Designing a nanobody against a HicB-like antitoxin domain protein

The target is a HicB-like antitoxin of toxin-antitoxin system domain-containing protein, from Bacteria candidate phyla.

Target sequence: MKKTGTAHKIYNYIAIFDPAEEGGFNVSFPAFPGCVTFGKTFEEAKGKAREVLGLWLEELFARRERIPMRKSRPIIDEVEVTVRTR

Starting nanobody, numbered sequentially along the chain: QVQLQESGGGLVQAGGSLRLSCAASGSVPSNVNRGWYRQAPGKQREFVAISYGDITVYAGSVKGRFTISRDNAKNTVYLQMNSLEPEDTAVYYCNVFRNNKFYWGQGTQVTVSA

Computed backbone of the complex, before any changes:
Amino acid sequence: MKKTGTAHKIYNYIAIFDPAEEGGFNVSFPAFPGCVTFGKTFEEAKGKAREVLGLWLEELFARRERIPMRKSRPIIDEVEVTVRTR
Amino acid sequence: QVQLQESGGGLVQAGGSLRLSCAASGSVPSNVNRGWYRQAPGKQREFVAISYGDITVYAGSVKGRFTISRDNAKNTVYLQMNSLEPEDTAVYYCNVFRNNKFYWGQGTQVTVSA
């Protein structure tokens, strides 16, 4: 948003922190394909996630694009199945 | 599976310009995350620019001076670096992010002298 006003808004989005093969975490945001980063520790990854998400949102505002909004938080869980293999 | 090769680095005086190239071998879809990162001696590798579709995002320290662009026919991304400063001195790496994995090039050295 290339605004000249004084208002700031807080945005919350789900980030996925996946352990990377080389150590640390790869970070992605399901709401924003292509908005990714990484950090060598979980704490570093969290900091870089905030940085890249903020910049991504500023770019979308500058382009006057829709920002995905959700009414409720998704539930993320595991589903276990057993299948026959040979 | 994806191999990346950077080129275009070198020595330049402050205020000068360089254009980096990153050619990808193998099949790289046109709408994947491609980016530039840099690492100066003794520092962590830091974000410089991202291209995904028609969206581009820049680190604050380079916004307005650096421009990422793509040539899909050549499977190549570029980084145009203008108004270079000594603090831009680093090894520049291009990458592709695909299937939850970063693929990196070997890097190209950029040195900006005062």

Every structure and binding outcome here is computed rather than measured.

1. Does mutating the nanobody's Ile55 to Phe, Lys101 to Glu and Phe102 to Leu give better affinity than the starting baseline? No, predicted affinity is poorer. Originally, Ile55 in CDR2 rests against target Trp56, while in CDR3 Lys101 forms a salt bridge with target Glu21 and Phe102 covers target Asn26, Val36, Thr37 and Phe38. The variant cannot be placed reliably, so repulsion from the reversed charge is only a possible cause.

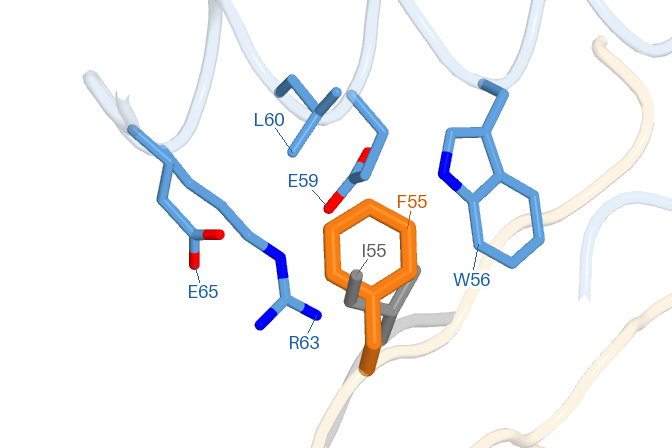
Ile55 to Phe beside target Trp56, Glu59 and Arg63, with the old side chain gray, the new one orange and target residues blue. Throughout, dashed lines are the polar contacts of just the one model drawn; the description keeps to bonds found in a majority of the models.

2. How do Tyr52 to Phe and Phe97 to Asp affect affinity? Predicted affinity decreases. In the baseline, CDR2's Tyr52 lies against target Pro33 and Gly34, and CDR3's Phe97 against target Asn26 and Val36. The new contacts are uncertain, but a carboxylate beside that nonpolar valine could be costly.

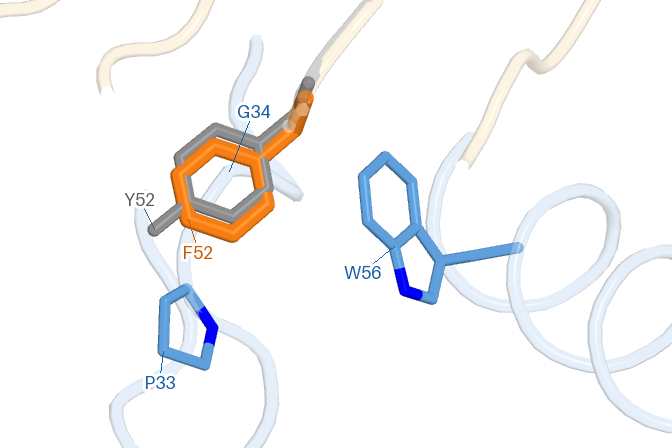
Tyr52 to Phe near target Pro33, Gly34 and Trp56.

3. After Ile55 to Asp and Phe102 to Trp, does the nanobody bind more or less avidly? Far less avidly, the prediction suggests. No dependable binding arrangement emerges. Aspartate may be a poor partner for target Trp56, and tryptophan may crowd the target strand from Val36 to Phe38.

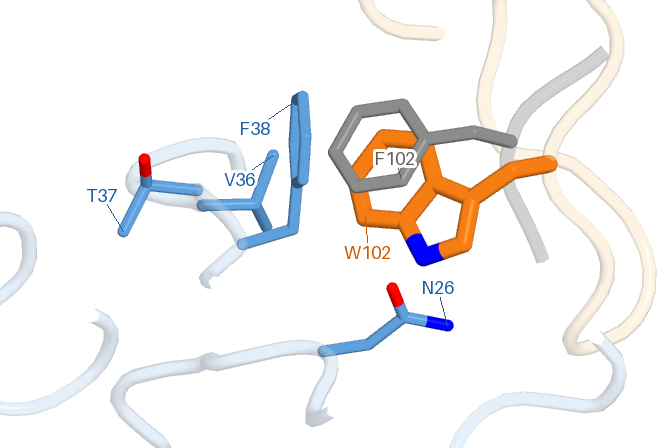
Phe102 to Trp, overlaid on the baseline pose, with target Asn26, Val36, Thr37 and Phe38.

4. Do Asn33 to Ser and Ile50 to Leu improve on the baseline's affinity? Yes, predicted affinity is better, and both mutations enter the baseline. In CDR1, Ser33 keeps the hydrogen bond to the backbone of target Gly34 and now also nestles against it, perhaps because serine is shorter. In CDR2, Leu50 meets target Trp56 as isoleucine did, while binder Val57 loses touch with target Glu59. Neither mutation can be credited alone.

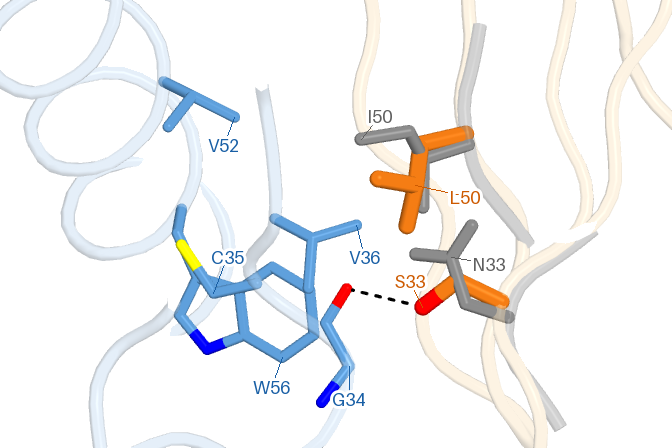
Ile50 to Leu and Asn33 to Ser near target Gly34, Val52 and Trp56.

5. What effect do Ser33 to Ile and Phe97 to Leu have on affinity? Computed affinity decreases sharply, and the binding geometry is unresolved. Isoleucine lacks the hydroxyl that can bond to target Gly34 and may be too bulky there. Leucine also removes the ring facing target Asn26 and Val36.

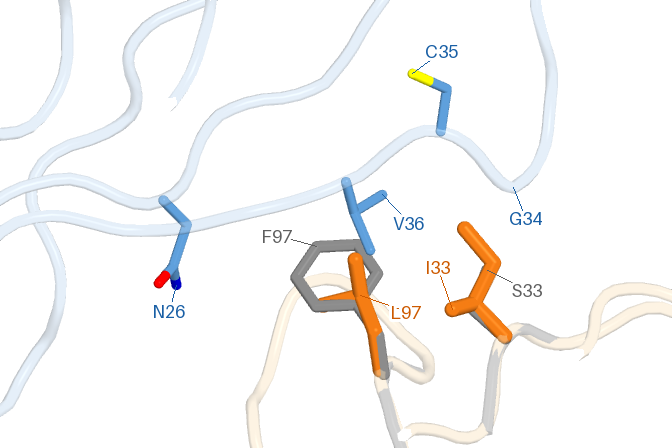
Ser33 to Ile and Phe97 to Leu, overlaid on the baseline pose, with target Asn26, Gly34 and Val36.

6. With Leu50 to Tyr, Ile55 to Glu and Tyr58 to Phe, all in CDR2, is binding stronger or weaker? Much weaker, as modelled. Baseline Leu50 and Ile55 contact target Trp56, with Ile55 also reaching target Arg63, whereas Tyr58 only grazes target Leu55. Extra bulk and charge around the tryptophan may be responsible, though no trustworthy structure shows this.

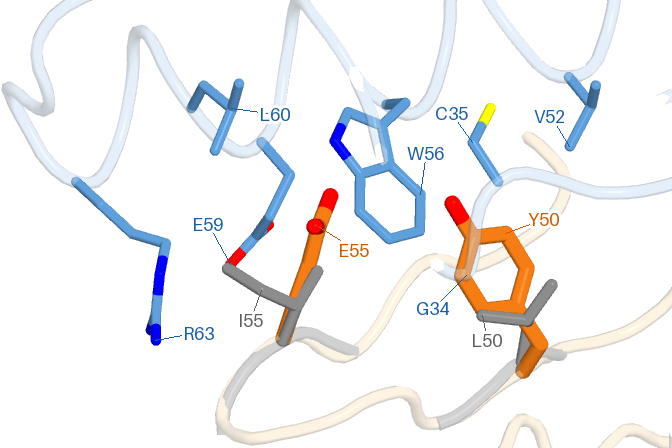
Leu50 to Tyr and Ile55 to Glu, overlaid on the baseline pose, with target Val52, Trp56 and Arg63.

7. Do Ala59 to Ile, Phe97 to Tyr and Asn100 to Gln give better affinity? No, predicted affinity is about equal, so the baseline stays. Ile59 in CDR2, like alanine, merely brushes the target helix. Tyr97 retains contact with target Val36 but not Asn26. Gln100 in CDR3 loses the hydrogen bond and packing with target Asp18 but keeps its backbone bond to target Asn26, suggesting that the aspartate contact is dispensable.

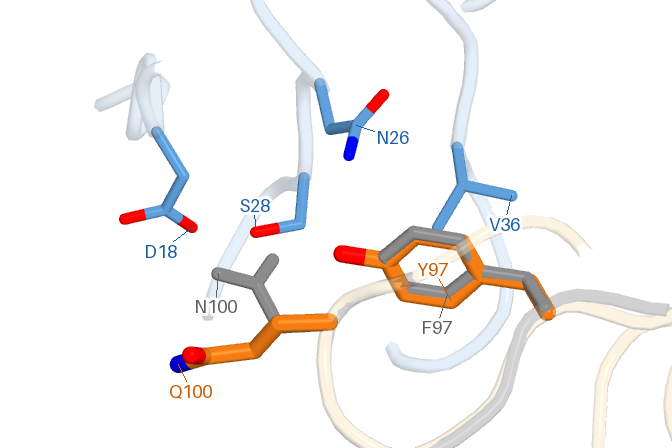
Phe97 to Tyr and Asn100 to Gln beside target Asp18, Asn26 and Val36.

8. What happens to affinity with Leu50 to Ser and Ile55 to Gln? It is predicted to decrease. Ser50 scarcely reaches target Trp56, although Gln55 still lies against it, and binder Tyr52 loses its contact with that ring. The tryptophan probably prefers fuller, nonpolar cover.

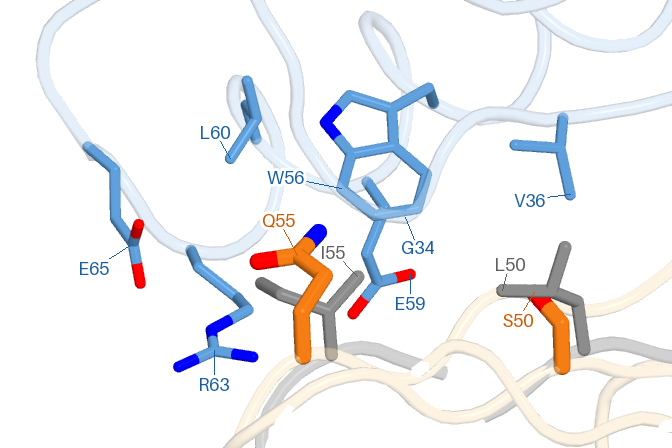
Ile55 to Gln and Leu50 to Ser around target Trp56, Glu59 and Arg63.

9. After Tyr52 to His and Asn100 to Leu, is binding more or less avid? Less avid, according to the prediction. His52 preserves contacts with target Pro33, Gly34 and Trp56 and adds a hydrogen bond to the proline's backbone. Leu100, however, loses the bonds to target Asp18 and Asn26, and binder Phe97 trades target Asn26 for Ser28. The losses in CDR3 plausibly outweigh the new bond.

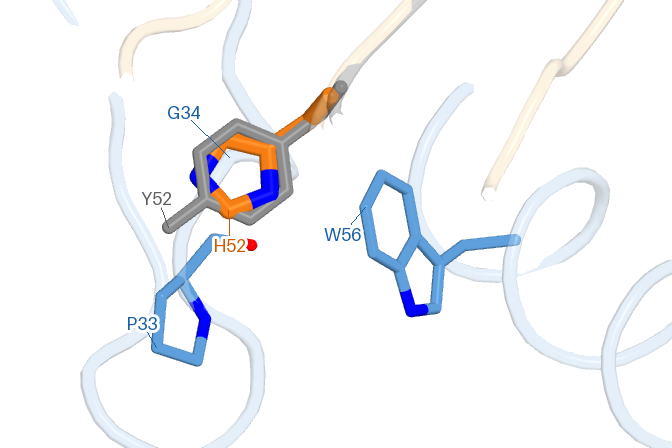
Tyr52 to His beside target Pro33, Gly34 and Trp56.

10. Do Tyr52 to Phe, Val57 to Ile and Phe97 to Ala raise affinity above the baseline? No, modelled affinity is about equal, and none is kept. Phe52 preserves the ring's contacts, Ile57 in CDR2 adds target Glu59, and Ala97 holds only target Val36. Among other shifts, framework Trp104 gains a hydrogen bond to target Glu22, while framework Tyr37 leaves target Phe38. Gains and losses may cancel.

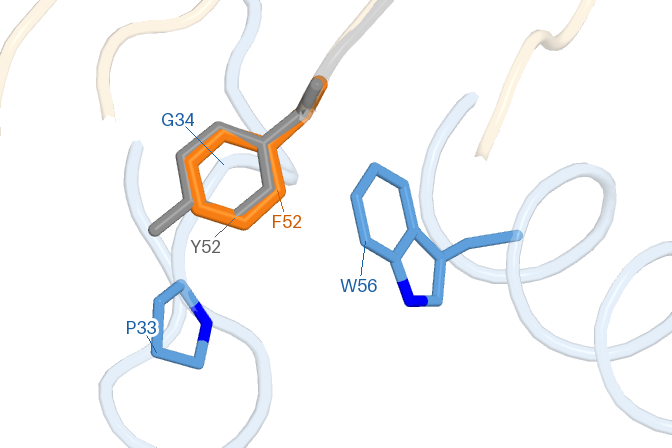
Tyr52 to Phe with target Pro33, Gly34 and Trp56.

11. How does affinity respond to Leu50 to Ile and Tyr52 to Arg? Predicted affinity falls steeply, with no reliable placement of the variant. Ile50 was accommodated in the starting nanobody, so suspicion leans toward Arg52. A flexible, charged chain may substitute poorly for a ring against target Pro33, Gly34 and Trp56.

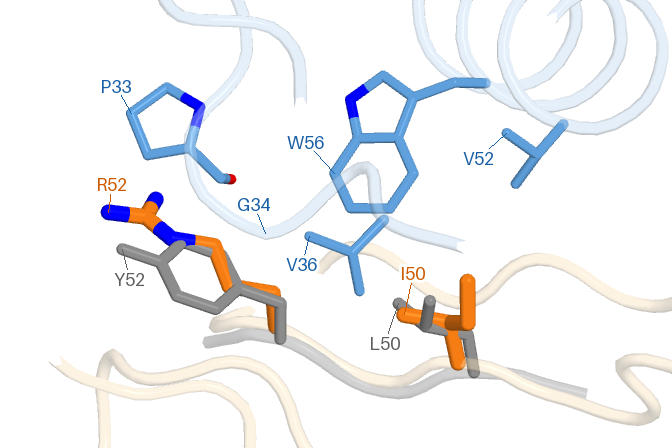
Tyr52 to Arg and Leu50 to Ile near target Pro33, Gly34 and Trp56.

12. Following Phe97 to Ile and Asn100 to Ser, does the nanobody bind more or less tightly? Less tightly, it is predicted. Ile97 keeps only target Val36, and Ser100 loses the bonds to target Asp18 and Asn26. Step 7 tolerates similar losses while retaining the backbone bond to Asn26, so that bond may be the difference.

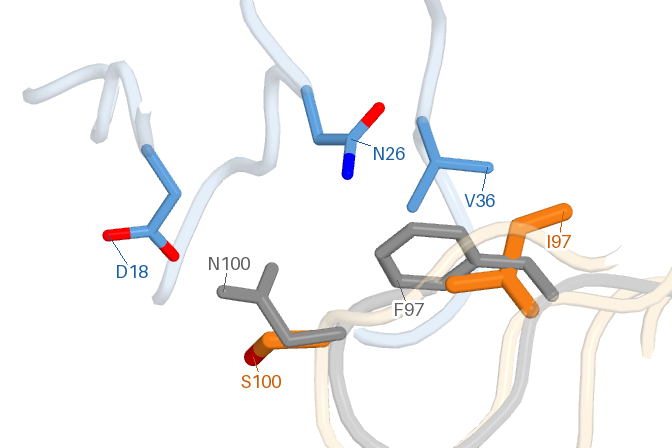
Asn100 to Ser and Phe97 to Ile beside target Asp18, Asn26 and Val36.

13. Do Gly53 to Leu and Val57 to Ile give better affinity? Yes, computed affinity is better, and both join the baseline. Ile57, one carbon larger, keeps target Leu55 and Trp56 and reaches Glu59. Binder Tyr37 gains a hydrogen bond to target Thr37, although Leu50 and Ile55 lose packing with target Trp56 and Arg63, respectively. Leu53 in CDR2 has no consistent target partner, so contacts do not explain any contribution it makes.

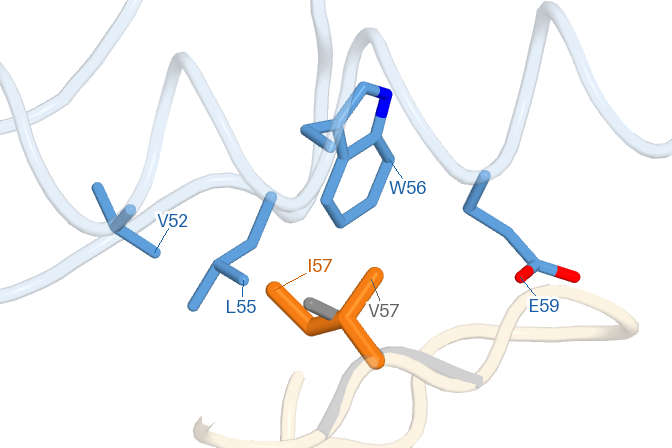
Val57 to Ile near target Leu55, Trp56 and Glu59.

14. What do Phe97 to Trp, Arg98 to Gln and Phe102 to Leu do to affinity? Predicted affinity increases, and all three are carried forward. Trp97 spans target Val27 and Ser28 as well as Asn26 and Val36, suggesting that its broad ring suits these strands. Leu102 packs only against target Thr37 but gains a backbone hydrogen bond to target Asn26. Position 98 has no steady contact before or after. Framework Phe47 gains target Glu51 and Val52, while the bonds to target Asp18 and Glu21 disappear. The credit belongs to the set.

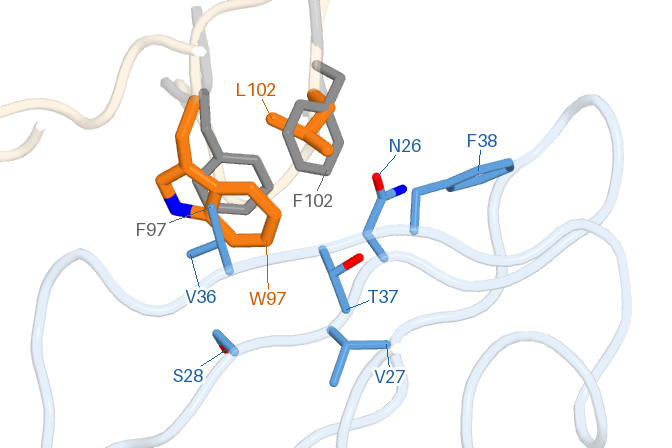
Phe102 to Leu and Phe97 to Trp with target Asn26, Ser28, Val36 and Thr37.

15. After Ala59 to Gly, Asn100 to Phe and Lys101 to Leu, is binding more or less avid? Far less avid, as computed. Binder positions 59 and 100 remain marginal contacts, but Leu101 loses lysine's packing against target Asn26. Leu102 gains packing yet forfeits its backbone bond to that asparagine, and binder Phe47 leaves target Glu51 and Val52. The mutations may unsettle the wider fit.

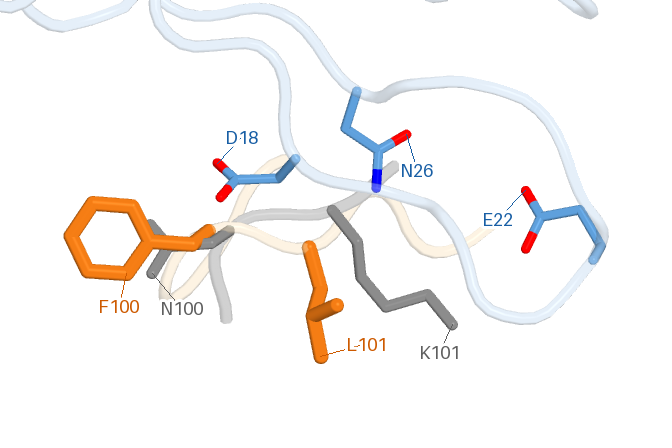
Asn100 to Phe and Lys101 to Leu near target Asp18, Glu22 and Asn26.

16. Do Ile55 to Leu and Trp97 to Val improve affinity? No, predicted affinity is poorer. Leu55 keeps target Trp56 and adds Leu60 and Arg63, but Val97 retains only target Val36, and binder Phe47 again loses target Glu51 and Val52. Reduced coverage of the strands may matter, although alanine's tolerance in step 10 argues against a simple size rule.

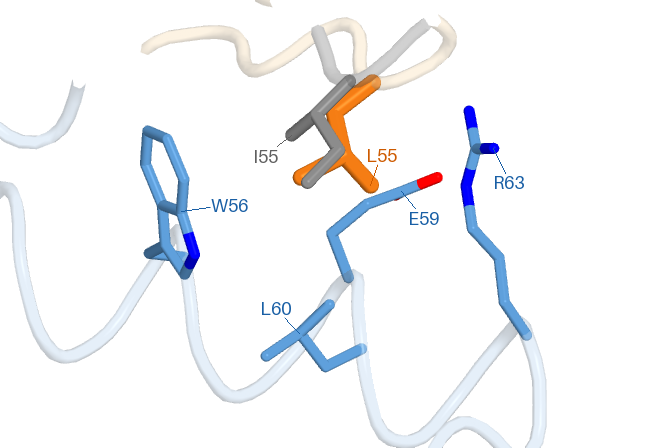
Ile55 to Leu beside target Trp56, Leu60 and Arg63.

The best design combines steps 4, 13 and 14 and is predicted to bind far better than the starting nanobody.

Final sequence: QVQLQESGGGLVQAGGSLRLSCAASGSVPSNVSRGWYRQAPGKQREFVALSYLDITIYAGSVKGRFTISRDNAKNTVYLQMNSLEPEDTAVYYCNVWQNNKLYWGQGTQVTVSA

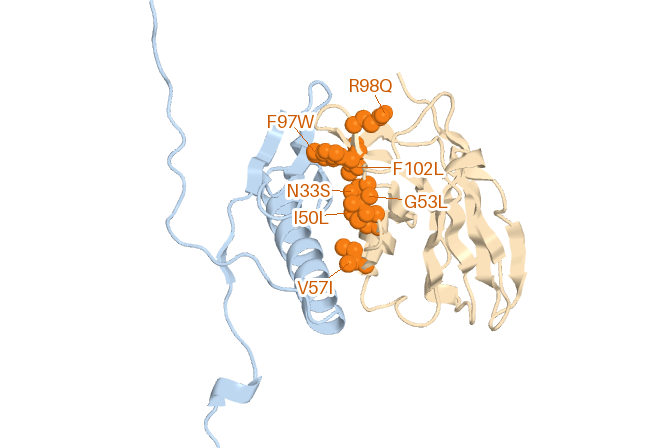
The final complex, with the target pale blue, the binder pale orange and side chains that differ from the start as orange spheres.

The predictions favor a binder that covers both the target's helix and its strands, though no mutation is tested alone. Along the helix, they favor nonpolar side chains: binder Phe47 against target Glu51, Val52 and Leu55, and binder Ile55 and Ile57 around target Trp56. The target's Pro33–Gly34 loop appears to suit a small hydrogen-bonding residue at binder position 33 and a ring at 52. On the strands, the favored combination is binder Trp97 with Leu102, plus a CDR3 backbone hydrogen bond to target Asn26. Binder Tyr37, Asp54 and Trp104 add a hydrogen bond, a salt bridge and aromatic packing with target Thr37, Arg63 and Phe38, respectively.

The predictions disfavor combinations that put polar or charged residues at binder positions 50 and 55, isoleucine at 33, arginine at 52, aspartate at 97, or large nonpolar residues at 100 and 101.